Ranking nanobody mutations against Rpa43

The target is DNA-directed RNA polymerase I subunit rpa43 from Schizosaccharomyces pombe.

Target sequence: MPDLSLYKQTVDLYLSIAPGHSRDPLNAIQEHMDSMILSKLPRINGIVLAYDNIRFLEKSAKVMYDSPFSFIWVRVDVLVFSPKKGDCLEGKINLVSPSHIGLLILGIFNASIPRKSIPKDWIFIEPDTTEEQGRWKTNDGNILEPGKDLEFVVDGIQREAGLTMVQGTLANS

Starting nanobody, numbered sequentially rather than by an antibody scheme: QVQLQESGGGLVQPGGSLRLSCAASGFTSHLYVDYWVRQAPEKGLEWVSTIIGGGGLTYYKDSVKGRFTVSRDNAKNTLYLQMNSLKPEDAAQYYCARVSVPMSSTTPKAYRGQGTQVTVSS

The two are predicted to dock like this:
Amino acid sequence: MPDLSLYKQTVDLYLSIAPGHSRDPLNAIQEHMDSMILSKLPRINGIVLAYDNIRFLEKSAKVMYDSPFSFIWVRVDVLVFSPKKGDCLEGKINLVSPSHIGLLILGIFNASIPRKSIPKDWIFIEPDTTEEQGRWKTNDGNILEPGKDLEFVVDGIQREAGLTMVQGTLANS
Amino acid sequence: QVQLQESGGGLVQPGGSLRLSCAASGFTSHLYVDYWVRQAPEKGLEWVSTIIGGGGLTYYKDSVKGRFTVSRDNAKNTLYLQMNSLKPEDAAQYYCARVSVPMSSTTPKAYRGQGTQVTVSS
Repeated sequence: MPDLSLYKQTVDLYLSIAPGHSRDPLNAIQEHMDSMILSKLPRINGIVLAYDNIRFLEKSAKVMYDSPFSFIWVRVDVLVFSPKKGDCLEGKINLVSPSHIGLLILGIFNASIPRKSIPKDWIFIEPDTTEEQGRWKTNDGNILEPGKDLEFVVDGIQREAGLTMVQGTLANS
Repeated sequence: QVQLQESGGGLVQPGGSLRLSCAASGFTSHLYVDYWVRQAPEKGLEWVSTIIGGGGLTYYKDSVKGRFTVSRDNAKNTLYLQMNSLKPEDAAQYYCARVSVPMSSTTPKAYRGQGTQVTVSS
């Protein structure tokens, strides 16, 4: 069962309405929100996965002198992926190397467990060919290989150029 | 009372097709993520597919890409998994799952149905 690193937030956004949407402002806002799925929004600590309950905070949009767009404040509920240190998550292994284990959470979010966060008494088993990835063998004899599920504890979050990487640890077992 | 109920499982020969359905009831919010997981007798739960973004964004386990299609009918509150070209390794109990935030709460909850059995002749 996947972990509950998902959170609801209510946010106010100042969004534009293109001239072609002046008769259907709700559709214009929905297109904005659709474009923000899997993005980090201002003042949101997480990645947006869903939205609901769009509410206009003004009766009419504001037209700027030098722009064909009008602008309006909206309030919207969003569901965000926002893992925190100490959260227990499950990912599917997609990369195994002597330096780290790479995973995907829900098929979407990248996670990495660095060598320092892999228990010292676990053994890396080299692959038979250069086309294969290796495996990690746990102290209980379990094999960690691409395609297997793995539970880990969040140790941190790294963000680079719009990419989010969850850092995990296995060292506290 | 919120509920997820799977249906559509059964016995099929290798190469056959099944469509699983997951009826969601009692959910009053569209703040959720839906996914399919499966469990074979000697295995733990295995993630199969995820659907987000109002139903337009889908993700699949590598071994099922091109064979399975997840979709959602928001008007019927129903999640689907179309499974084509079924293999013996696809035989499992299939569960739909949802992580949702109730209207009166800020705390997400995870929900899972009772499952539906898919059997592929070996």

Every structure here is computed, and every binding outcome is judged from those models rather than measured.

What happens when the binder takes H to E at position 30 in CDR1 and Y to E at position 59 in CDR2?

Prediction: Binding is reduced, and the starting design remains the incumbent. Both mutations replace a ring with a negatively charged side chain. Neither design can be placed reliably on the target, so contacts cannot explain the difference.

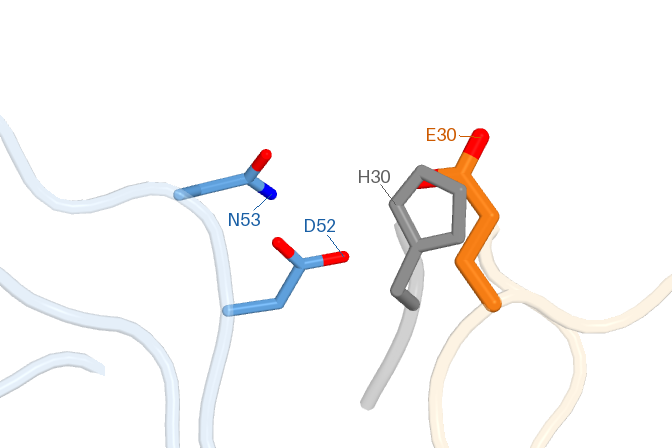
H to E at binder position 30 near target D52 and N53, with the old side chain gray, the new one orange and target residues blue. Dashes in these pictures mark polar contacts in a single prediction; the text goes by what most predictions agree on, which may be fewer bonds.

What does G to N at position 54 in CDR2 do?

Prediction: Binding is improved, and this candidate becomes the incumbent. The binder, previously uncertain in its placement, now settles with N54 against target Y51. That contact may help, as may the loss of a flexible glycine from the loop.

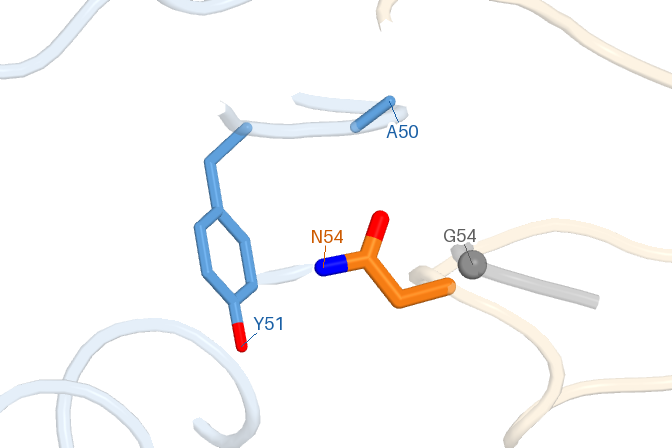
G to N at binder position 54, with target A50 and Y51.

How does L to N at position 57 in CDR2 compare?

Prediction: Binding is essentially unchanged, so L57 stays. Leucine rests against target loop residues I37 and L38, while the polar asparagine reaches only L38. Elsewhere, binder N54 gains a hydrogen bond to target D34, and the backbone of binder L45 loses one to target K92. Gains and losses may roughly cancel.

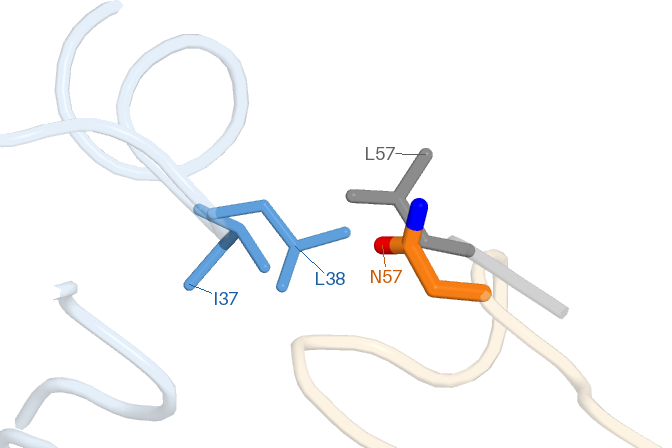
L to N at binder position 57, with target I37 and L38.

What follows from Y to M at position 59 in CDR2?

Prediction: Binding is greatly reduced, and the incumbent stands. Tyrosine lies against target L38 and I108, whereas the methionine candidate has no dependable placement. A flexible chain may be a poor substitute for a broad, rigid ring on these hydrophobic residues.

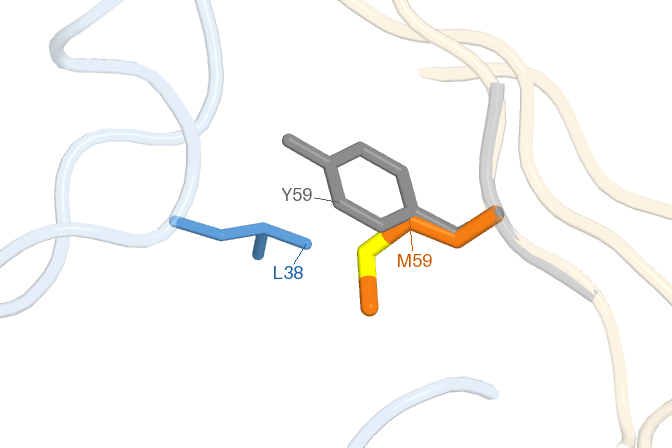
Y to M at binder position 59 near target L38, with the earlier binder overlaid on the new pose.

What about T to Y at position 50 in CDR2?

Prediction: This mutation greatly reduces binding and is dropped. Threonine hydrogen-bonds to the backbone of target L106 and touches target I108. With tyrosine, the binder's position becomes uncertain. The much longer side chain probably cannot put its hydroxyl in the same spot, and it may crowd the site.

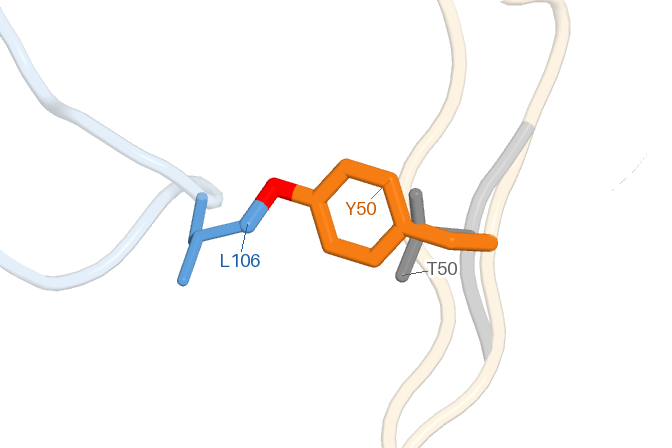
T to Y at binder position 50 near target L106, with the earlier binder overlaid on the new pose.

What comes of pairing L to Y at position 57 in CDR2 with V to W at position 101 in CDR3?

Prediction: Binding is reduced, and neither mutation is kept. Where binder L57 met target I37 and L38, Y57 meets L38, L49 and L106 and hydrogen-bonds to the L106 backbone. Binder W101 keeps valine's contact with target K8 and adds L6 and L79. However, the binder shifts, parting its L31 from target V78 and L79 and its V33 from target L49. The larger rings may gain local contacts at the cost of the wider fit, though neither can be blamed alone.

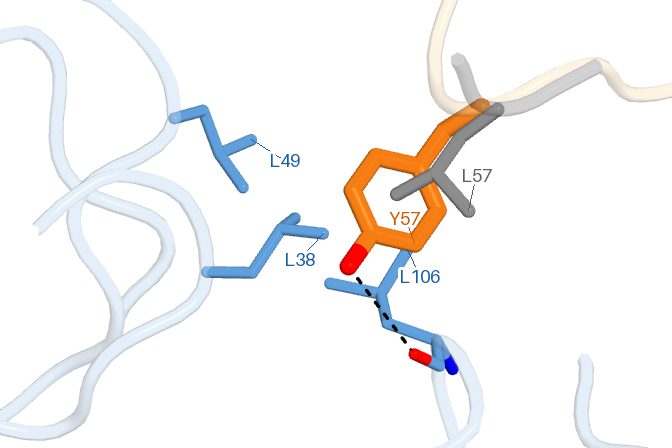
L to Y at binder position 57 near target L38, L49 and L106, with the earlier binder overlaid on the new pose.

How does H to R at position 30 in CDR1 fare?

Prediction: Binding is improved, and R30 joins the incumbent. Arginine keeps the packing and backbone hydrogen bond with target D52 but loses histidine's side-chain hydrogen bond. Binder N54 also gains a hydrogen bond to D34 in a target helix. Positive charge may suit the neighborhood of acidic D52, consistent with the earlier glutamate candidate, although no salt bridge appears here.

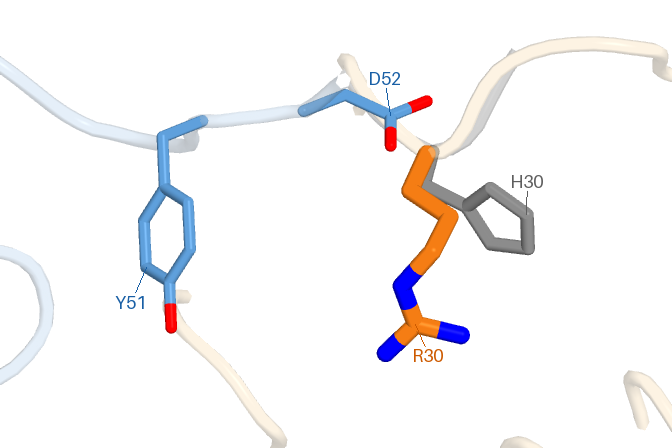
H to R at binder position 30, with target Y51 and D52.

What is the effect of T to K at position 107 in CDR3?

Prediction: Binding is slightly improved, so K107 is carried forward. Neither residue holds a consistent contact with the target in this comparison, which leaves the small gain unexplained.

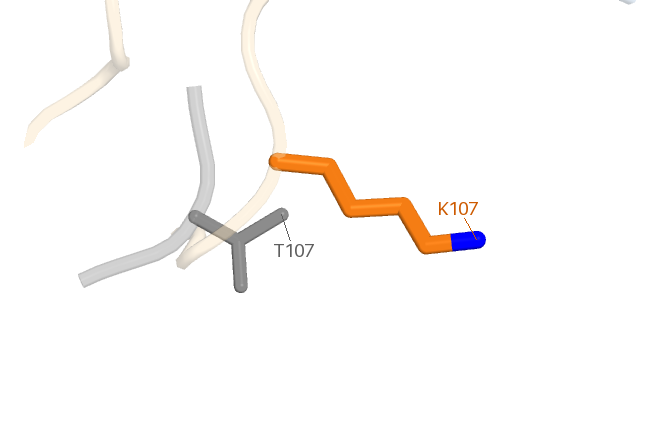
T to K at binder position 107, with no target residue close enough to draw.

What happens with L to K at position 57 in CDR2 together with P to A at position 108 in CDR3?

Prediction: The pair greatly improves binding, and both enter the incumbent. K57 retains leucine's contacts with target I37 and L38, presumably through its hydrocarbon stem. Binder P108 touched target L4 and L6, while A108 touches L6 and forms a backbone-to-backbone hydrogen bond with it. Alanine has the backbone NH that proline lacks, which could favor pairing with this target strand. Binder Y35 also gains contact with target L106, and binder N54 hydrogen-bonds to target Y51. The two mutations' contributions cannot be separated.

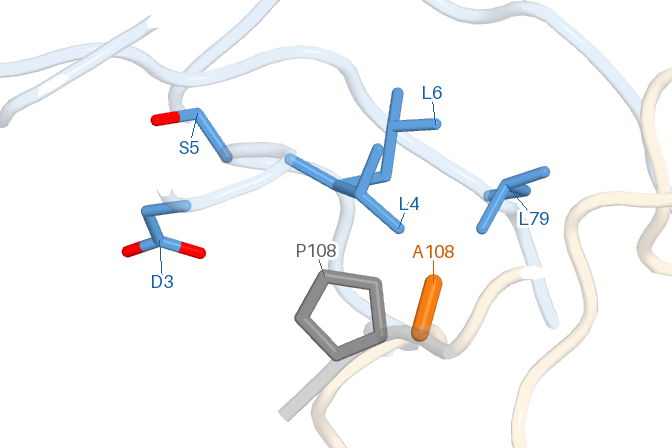
P to A at binder position 108, with target D3, L4, S5, L6 and L79.

Where does T to V at position 106 in CDR3 lead?

Prediction: Binding is about the same, and T106 stays. Both residues hydrogen-bond to target K8 backbone to backbone, which plausibly makes the threonine hydroxyl dispensable. Binder N54 loses its contacts with target Y51 at no evident cost.

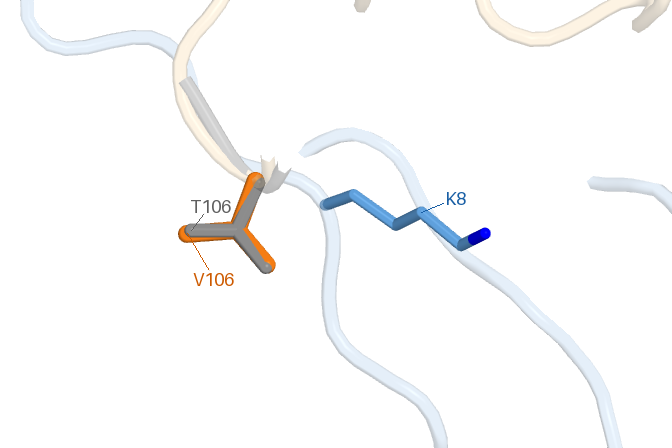
T to V at binder position 106, with target K8.

What does A to N at position 110 in CDR3 bring?

Prediction: With binding effectively unchanged, the incumbent keeps A110. Either residue only grazes target L4, so the added amide probably has little to engage.

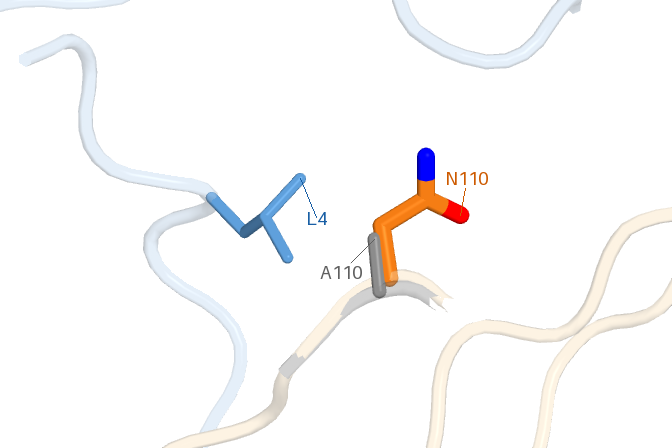
A to N at binder position 110, with target L4.

How does the design respond to Y to W at position 35 in CDR1?

Prediction: Binding is reduced, so Y35 is retained. Both rings contact target L106, but with tryptophan, binder Y59 trades target I108 for L38 and binder N54 leaves target Y51. The bulkier ring may disturb neighboring packing.

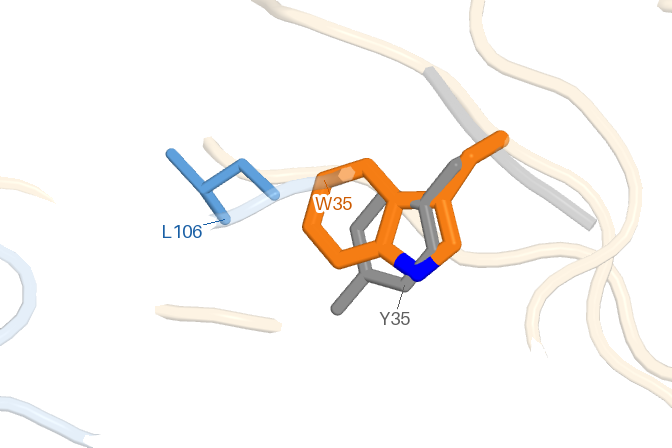
Y to W at binder position 35, with target L106.

What results from I to Y at position 52 in CDR2?

Prediction: This candidate shows reduced binding and is set aside. Tyrosine keeps isoleucine's contacts with target I37 and L38 and adds L49 and I108. Yet target L106 loses both its backbone hydrogen bond with binder T50 and its contact with binder Y35, while binder L31 leaves target A50. The extra bulk seems to displace more useful interactions than it supplies.

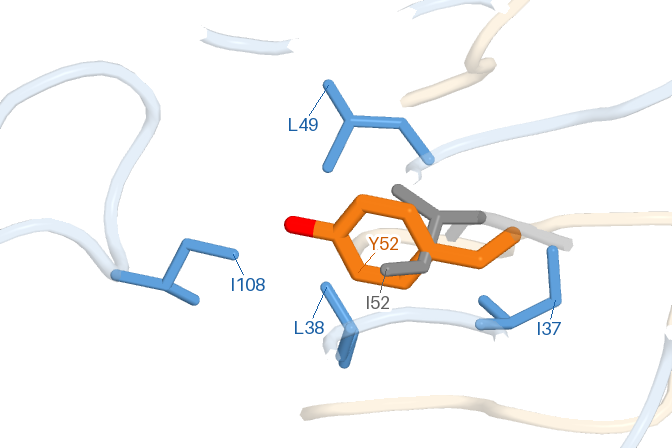
I to Y at binder position 52, with target I37, L38, L49 and I108.

What does S to R at position 29 in CDR1 do?

Prediction: Binding is practically unchanged, and S29 stays. Serine just brushes target D52, whereas arginine lies against the similarly charged target K8. Binder R30 gains a salt bridge with target D52, a benefit that the repulsion may offset.

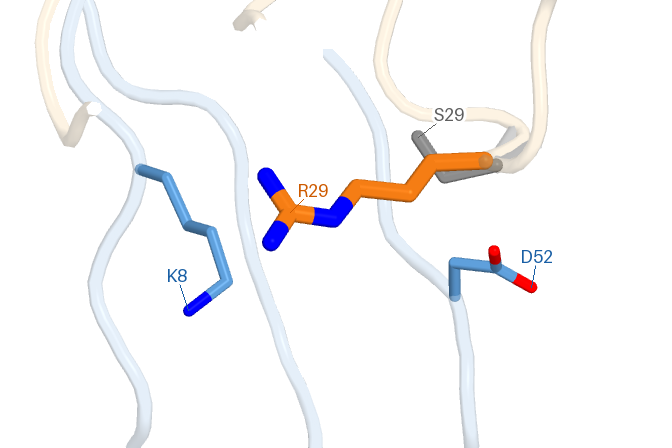
S to R at binder position 29, with target K8 and D52.

The best design overall carries H to R at position 30, G to N at position 54, L to K at position 57, T to K at position 107 and P to A at position 108. Its predicted binding is greatly improved over the start, and its interface is modelled with confidence.

Final sequence: QVQLQESGGGLVQPGGSLRLSCAASGFTSRLYVDYWVRQAPEKGLEWVSTIIGNGGKTYYKDSVKGRFTVSRDNAKNTLYLQMNSLKPEDAAQYYCARVSVPMSSTKAKAYRGQGTQVTVSS

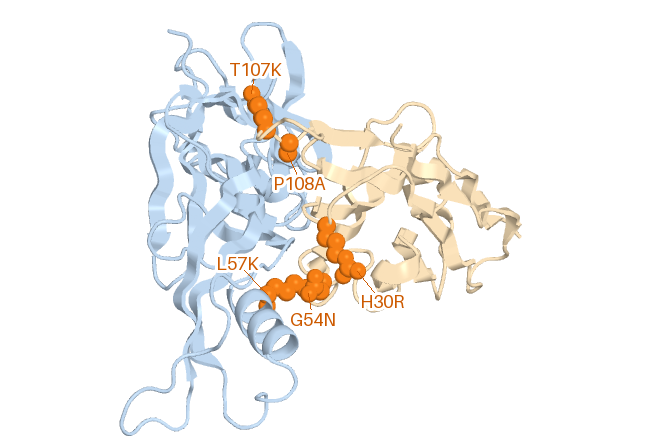
The final complex, with the target pale blue, the binder pale orange and side chains that differ from the start as orange spheres.

The predictions favor a binder that covers the target's hydrophobic surface without crowding it. In CDR1, L31 lies across target strands at A50 to D52 and D77 to L79, V33 meets target L49, and Y35 meets target L106. Framework W47 covers target K92, L104 and G107. CDR2 does best with a small hydrogen-bonding threonine at 50, aliphatic isoleucine at 52 and aromatic tyrosine at 59. Asparagine is preferred to glycine at binder position 54, and arginine suits position 30 beside target D52.

In CDR3, the models favor backbone pairing of binder T106 and A108 with target K8 and L6. Between them, binder K107 forms a salt bridge with target D3 in the final complex. Alanine at 108 is supported together with lysine at 57, while positions 29, 106 and 110 tolerate the mutations tried without benefit. The predictions disfavor added bulk at binder positions 35, 50 and 52, loss of the ring at 59, paired glutamates at 30 and 59, and paired large aromatics at 57 and 101.